Mutations in a minibinder against the Asanoa AbiEii toxin

The target was the nucleotidyl transferase AbiEii toxin of a type IV toxin-antitoxin system from Asanoa.

Target sequence: MSAHVPPIEVAGWKVLEPLAVVAAYCRDQATTLRRYDGLAGVQETLTPEVVRASWLLNSRISYAQQRWLLDRSPGAPWHDVAAGTQLRDADPEVAGGDYDKAERLYAHFYRDRPRGIDHAKISKCLHLTRPGLFPILDRRMLQLYHQPARTAARDLEDVRRDKRPVRRAYWAAIRRDLLQAEDALAALRAALRDTGDGGELSDVRLLDILAWSVARY

Starting minibinder sequence: MKPTVVGAEVVRDLKDGTYIVRVKVKDKDGTITNYAFRVEGLDPKAPVVNVPLKLPDGTVLEVDVYLRAR

Modelled complex:
Amino acid sequence: MSAHVPPIEVAGWKVLEPLAVVAAYCRDQATTLRRYDGLAGVQETLTPEVVRASWLLNSRISYAQQRWLLDRSPGAPWHDVAAGTQLRDADPEVAGGDYDKAERLYAHFYRDRPRGIDHAKISKCLHLTRPGLFPILDRRMLQLYHQPARTAARDLEDVRRDKRPVRRAYWAAIRRDLLQAEDALAALRAALRDTGDGGELSDVRLLDILAWSVARY
Amino acid sequence: MKPTVVGAEVVRDLKDGTYIVRVKVKDKDGTITNYAFRVEGLDPKAPVVNVPLKLPDGTVLEVDVYLRAR
């Protein structure tokens, strides 16, 4: 019997059997795991393969949208954000730290974007370049984390007294769950390594799979 | 005073009679805790099934789960 994995709280929902949930995802979504998650951390900037990969997570991306992202990529501040950066270590209360640098990198692709390039497309692409840092922010994730993100935004504004973009609030809420679940995520990773696929996924991606399990369609 | 289930909802239909259920549990001091758990072996044609929920402290609650019948 593998080590017990305690419940993991995601957006206020305690997932009672995290190992069973992630293991089921890895079995049932094996093509996604192989083809999307297999790109994670391989390329540190956008490439045609990375940009097309959002199709594997059901975000349709037109040739024009792919071209825009690829053309935008060389001007992005990739060098400011180390490829191994972890969201849990990126403190939103440290001005000019990794959190702010991550925001500038993300904003480079959000600013001046054509219609149809949304958080889902940008986040799915950026996640692959820095899988420990950028959460996937698709419709289900935004809906699930809406209230936790509002709470996080209020707390950051109270402490820092500035206005933050909406994505920063979602990142902060997700980061709180990562910090709270640190030991449980370590146990989950160890159990996945012992029994099957998924032990190589980032903590951000593991939390994303757990969020998938509790999100409404 | 025992904890009570105050809400339950299927949020994921996995194959082979397996579902993910979100449930709200009101404990003895009135605090509501939100859980998500897997249930297996259910008949997908049943309109409602009573299933056990084992909380982390070992307490077992009965949960009425309304399946989305065809």

All structures described here, and every rise, fall or lack of change in the likelihood of binding, were computed rather than measured.

The first design changed binder glutamate 9 to glutamine and tyrosine 35 to aspartate. Glu9 had formed a salt bridge with target Arg216, and Tyr35 had rested against target Lys14 and Leu16. By the model, this design was far less likely to bind than the start. It had no reliable pose, perhaps because it gave up both a charge pair and aromatic packing.

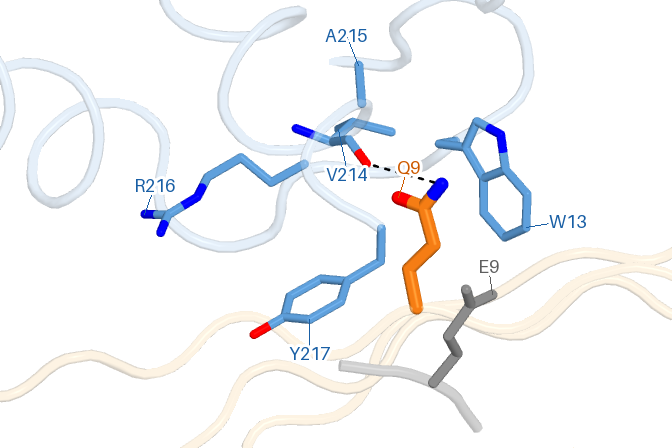
Glutamate 9 to glutamine near target Arg216, with the old side chain gray, the new one orange and target residues blue. Only one of the repeated predictions is pictured each time, with dashes for its possible hydrogen bonds; the text counts only contacts that most of the models share.

Next came arginine 12 to tyrosine and arginine 22 to leucine. Both arginines had hydrogen-bonded to the target backbone, Arg12 at Trp212 and Ala215, and Arg22 at Val214. Predicted binding became much less likely. Tyr12 touched target Ser213 and Leu22 still met target Trp13 and Val214, but the hydrogen bonds were gone, suggesting that packing could not replace them.

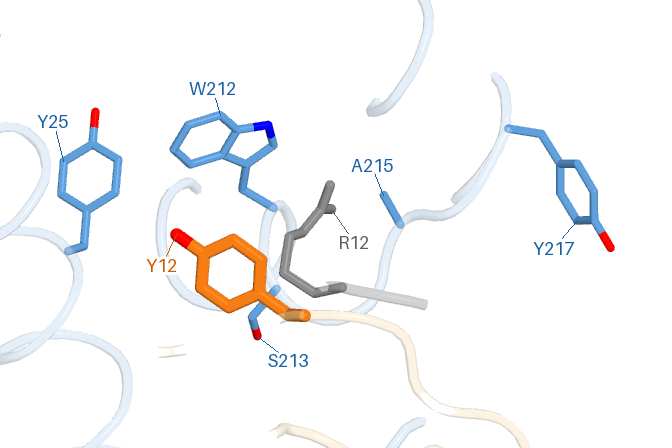
Arginine 12 to tyrosine, with target Trp212 and Ser213.

Mutating glutamate 9 to threonine and arginine 12 to glutamate altered the partners of target Arg216 and Tyr217, respectively. The modelled chance of binding fell steeply, and no dependable pose emerged. Glutamate cannot donate hydrogen bonds to backbone carbonyls as arginine does, which may have contributed.

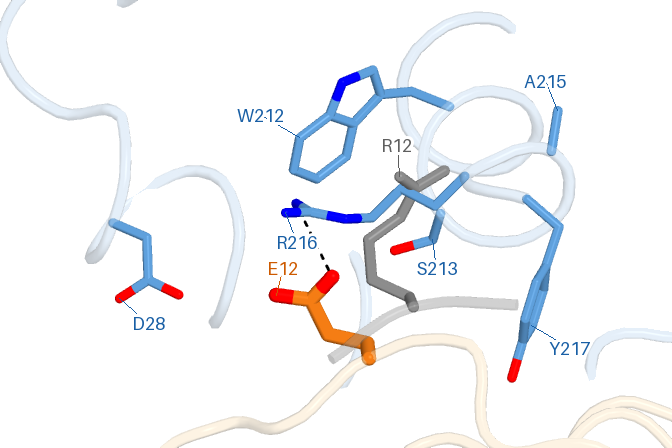
Arginine 12 to glutamate, with target Trp212, Ala215 and Tyr217.

Valine 11 to leucine, at a contact with target Val214, was combined with arginine 12 to methionine, beside target Trp212. The model judged binding far less likely and could not place the binder with confidence, leaving the cause uncertain.

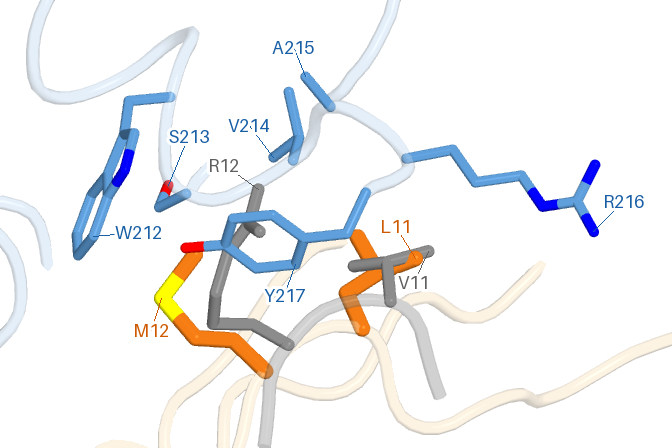
Valine 11 to leucine and arginine 12 to methionine, with target Trp212 through Tyr217.

Arginine 12 to threonine was paired with alanine 36 to glutamate. Arg12 had lain against target Trp212, while Ala36 had made backbone hydrogen bonds with target Lys14 and Leu16 and touched Val15 and Val214. Binding was computed to be much less likely. No pose was reliable, but a carboxylate would plausibly fit poorly between those valines.

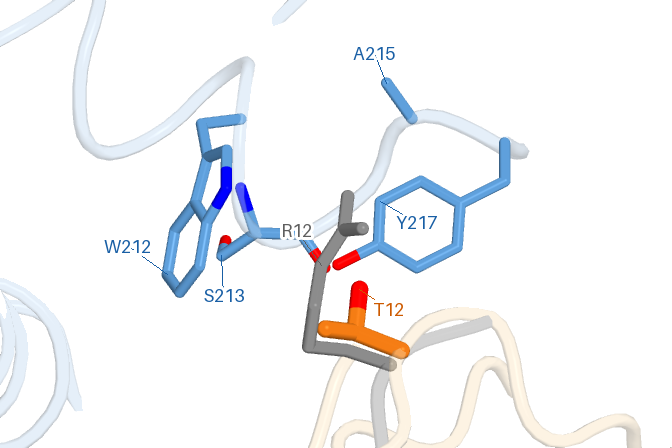
Arginine 12 to threonine, overlaid on the earlier design's pose near target Trp212 and Tyr217.

Another design changed arginine 22 to phenylalanine, beside target Trp13 and Val214, and threonine 33 to aspartate, beside target Lys14. Its predicted likelihood of binding dropped sharply. Asp33 gained a salt bridge with that lysine and Phe22 kept the packing, but this apparently did not offset the lost hydrogen bond to target Val214 and reduced contact along the binder's first strand.

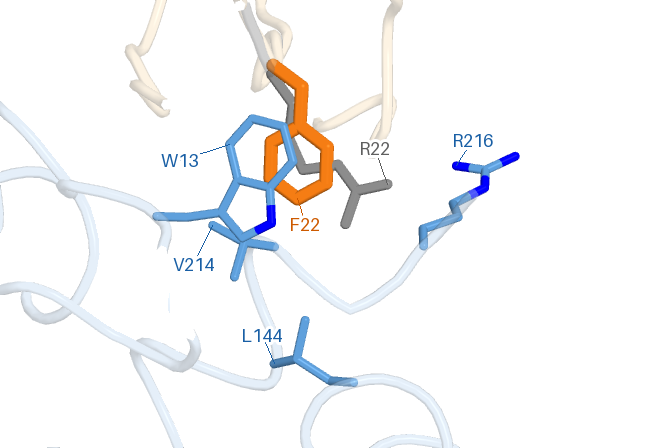
Arginine 22 to phenylalanine, with target Trp13 and Val214.

Arginine 12 to leucine and proline 56 to methionine replaced residues lying against target Trp212 and Leu16, respectively. The result was far less likely to bind, by the model. Leu12 touched target Trp212 and Ser213 without hydrogen bonding, and Met56 only grazed target Pro7, so both sites may have suffered.

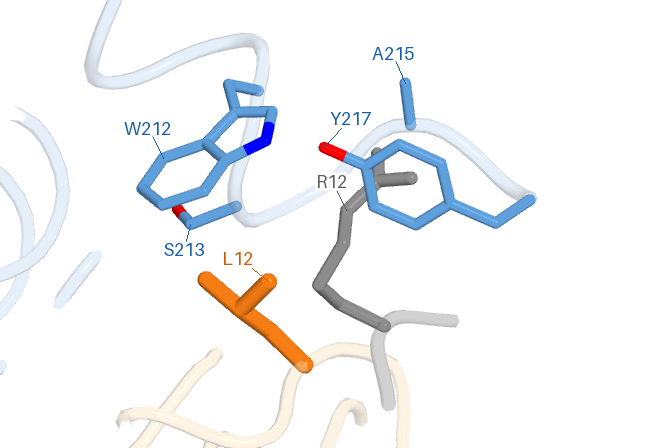
Arginine 12 to leucine, with target Trp212 and Ser213.

Glutamate 9 to glycine accompanied asparagine 34 to aspartate. Glu9 had paired with target Arg216, and Asn34 had hydrogen-bonded to the backbone of target Gly12. The model made binding much less likely. Both interactions disappeared, although Asp34 kept its backbone pairing with target Lys14. Flexible glycine may also have loosened the binder's first strand.

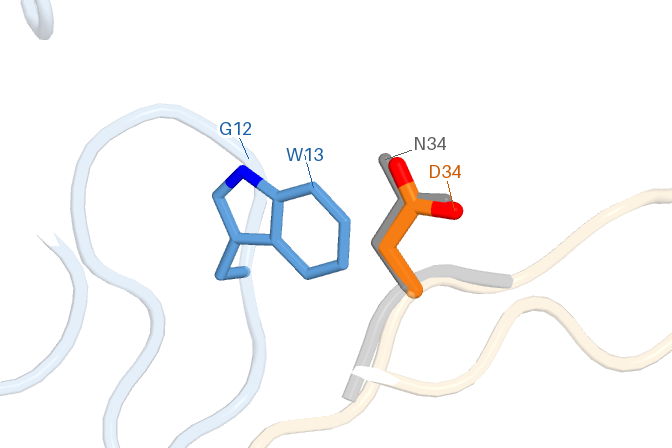
Asparagine 34 to aspartate, with target Gly12 and Trp13.

The next mutations were arginine 12 to isoleucine and asparagine 34 to glutamine, at residues bonded to the target backbone around Trp212 and Gly12, respectively. A large fall in the predicted chance of binding followed. Gln34 preserved the asparagine's contacts whereas Ile12 offered only packing, making position 12 the likelier cause.

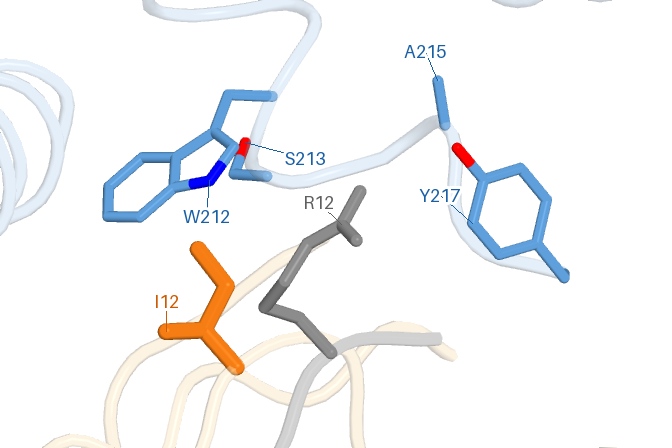
Arginine 12 to isoleucine, with target Trp212 and Ser213.

The same backbone-bonding residues were then changed differently, arginine 12 to glutamine and asparagine 34 to lysine. This design was more likely to bind than the start, by the model, and became the working design. Gln12 hydrogen-bonded to the backbone of target Trp212, Ser213 and Ala215, while Lys34 lay against target Gly12 and Trp13 and stayed paired with Lys14. Glutamine's amide probably filled arginine's role as a hydrogen-bond donor, though neither mutation could be credited alone.

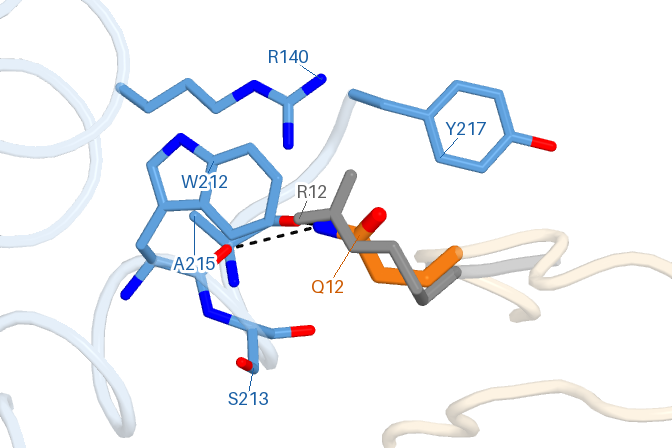
Arginine 12 to glutamine, with target Trp212, Ser213 and Ala215.

On this background, glutamine 12 to arginine was combined with arginine 38 to leucine. Gln12 had held the target backbone around Ser213, and Arg38, originally salt-bridged to target Glu17, now sat near target Arg27. The computed likelihood of binding rose, making this the working design, with Lys34 retained. Arg12 regained its backbone bonds, and Leu38 touched target Ala20 and bonded through its own backbone to target Glu17. Relief of repulsion from Arg27 may have helped, but the reversion could also have contributed.

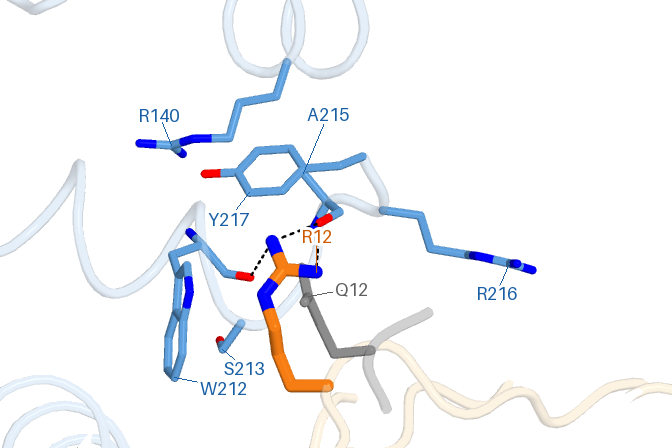
Glutamine 12 to arginine, with target Trp212, Ala215 and Tyr217.

Leucine 14 to phenylalanine and lysine 24 to histidine followed. Leu14 had contacted target Asp28 and Trp212, and Lys24 had contacted target Trp13. The model found binding about as likely as before, so the working design stayed. Both new residues kept those contacts and Phe14 also reached target Ala24, but binder Ile20 lost target Trp212, possibly an even trade.

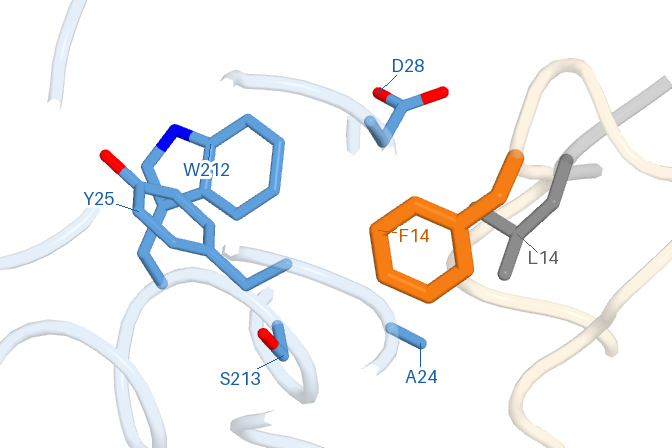
Leucine 14 to phenylalanine, with target Ala24, Tyr25, Asp28 and Trp212.

Leucine 14 to phenylalanine, beside target Asp28 and Trp212, was also tried with proline 47 to glutamate, at a loop position without lasting target contact. The predicted chance of binding was essentially unchanged, and neither mutation was kept. Phe14 again reached target Ala24 and Glu47 found no steady partner, suggesting that the larger ring was merely tolerated.

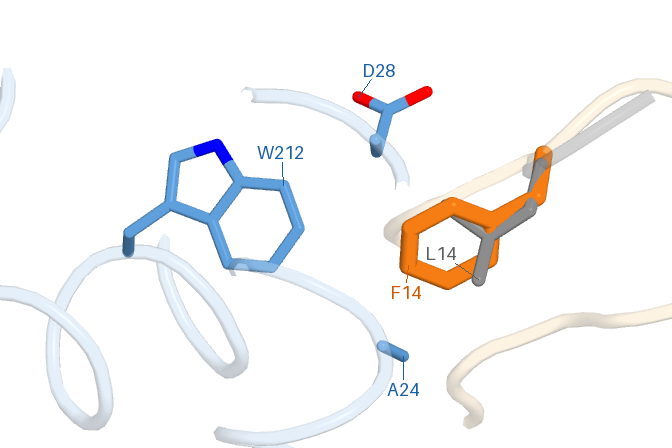
Leucine 14 to phenylalanine, with target Ala24, Asp28 and Trp212.

Leucine 53 to tyrosine and proline 56 to lysine both concerned target Leu16, which Leu53 had brushed and Pro56 had packed against. This design was less likely to bind in the model. Tyr53 settled against that leucine, but Lys56 left it and scarcely reached target Pro7. Losing proline's nonpolar contact or loop rigidity may have outweighed the new packing.

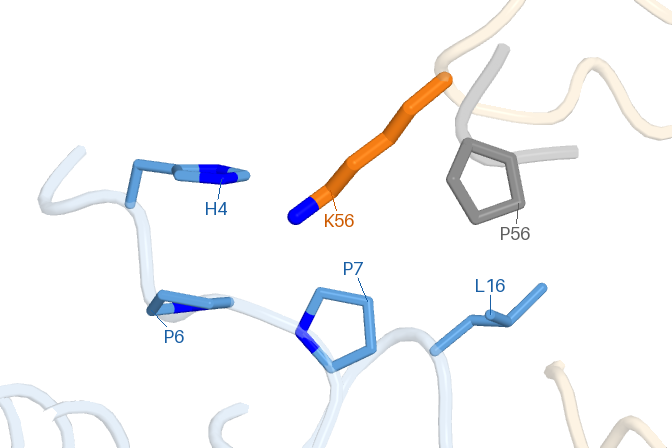
Proline 56 to lysine, with target Pro7 and Leu16.

Arginine 22 to tryptophan was paired with alanine 36 to tyrosine. Arg22 had touched target Trp13 and bonded to Val214, and Ala36 had paired with the backbone of target Lys14 and Leu16. Modelled binding became far less likely, with no trustworthy pose. Two large rings may have crowded the paired strands.

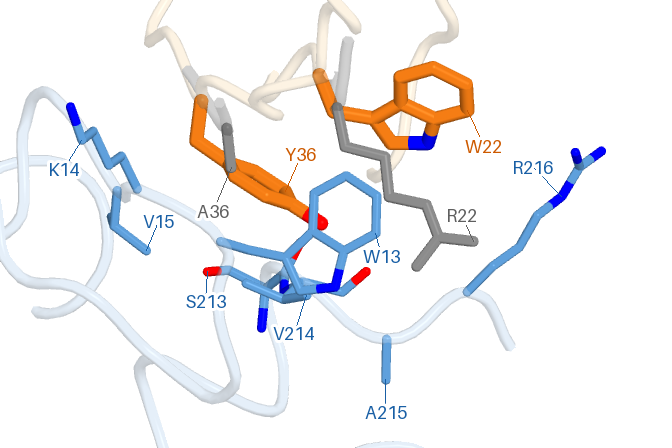
Arginine 22 to tryptophan and alanine 36 to tyrosine, with target Trp13, Val15 and Val214.

Valine 11 to tryptophan came with arginine 12 to methionine. Val11 had touched target Val214 and Arg216, and Arg12 had bonded to target Trp212 and Ala215. The computed chance of binding fell greatly. Trp11 hydrogen-bonded to the target backbone from Ser213 to Ala215, but this seemingly could not compensate for Met12, which kept only packing against Trp212.

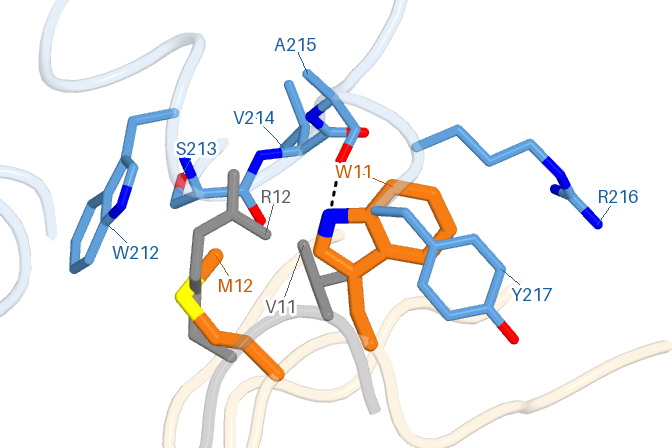
Valine 11 to tryptophan and arginine 12 to methionine, with target Trp212 through Tyr217.

Arginine 22 to methionine and lysine 24 to leucine changed neighbors of target Trp13. By the model, binding was much less likely. Both new side chains still met that ring, but the hydrogen bond from position 22 to target Val214 was absent, a plausible cause shared with the earlier leucine and phenylalanine variants.

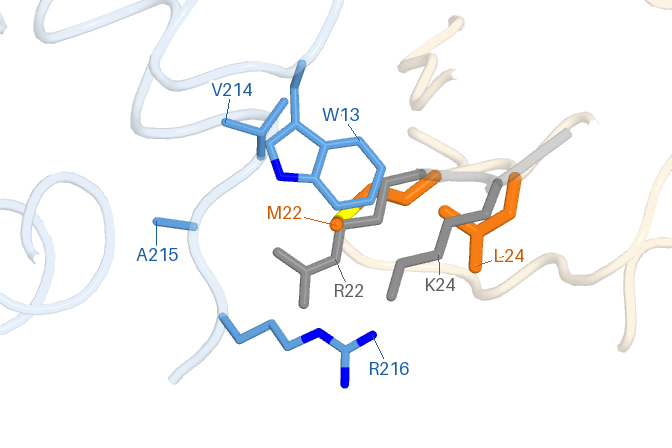
Arginine 22 to methionine and lysine 24 to leucine, with target Trp13 and Val214.

The best design overall differed from the start by asparagine 34 to lysine and arginine 38 to leucine. It was predicted to be more likely to bind, and its interface was modelled with confidence.

Final sequence: MKPTVVGAEVVRDLKDGTYIVRVKVKDKDGTITKYAFLVEGLDPKAPVVNVPLKLPDGTVLEVDVYLRAR

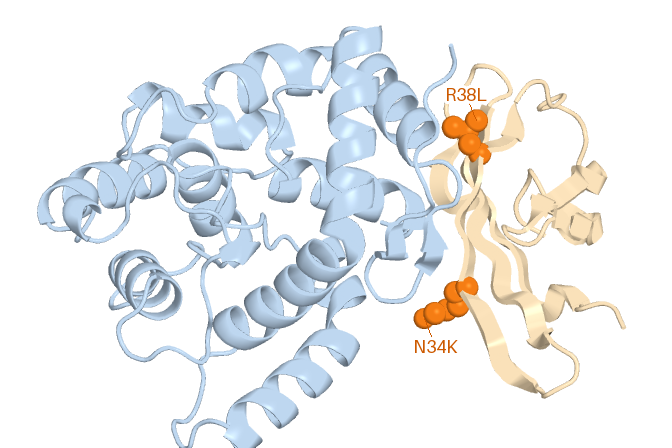
The final complex, with the target pale blue, the binder pale orange and the side chains that differ from the start as orange spheres.

The predictions favored a binder that hydrogen-bonded to two stretches of target backbone. Binder positions 34 and 36 paired with target Lys14 and Leu16, with lysine at 34, a small alanine at 36 and leucine nearby at 38, while binder Tyr35 and Pro56 covered target Leu16. Along target Trp212 to Ala215, the model preferred side-chain donors: arginine or glutamine at binder position 12 and arginine at 22. Binder Glu9 added a salt bridge to target Arg216, and Val11 and Ile20 supplied nonpolar packing. Because mutations always came in pairs, individual effects remained inferences, but the predictions argued against hydrophobic replacements at 12 or 22, bulky or charged residues at 36, larger residues at 11, and the loss of Glu9, Tyr35 or Pro56.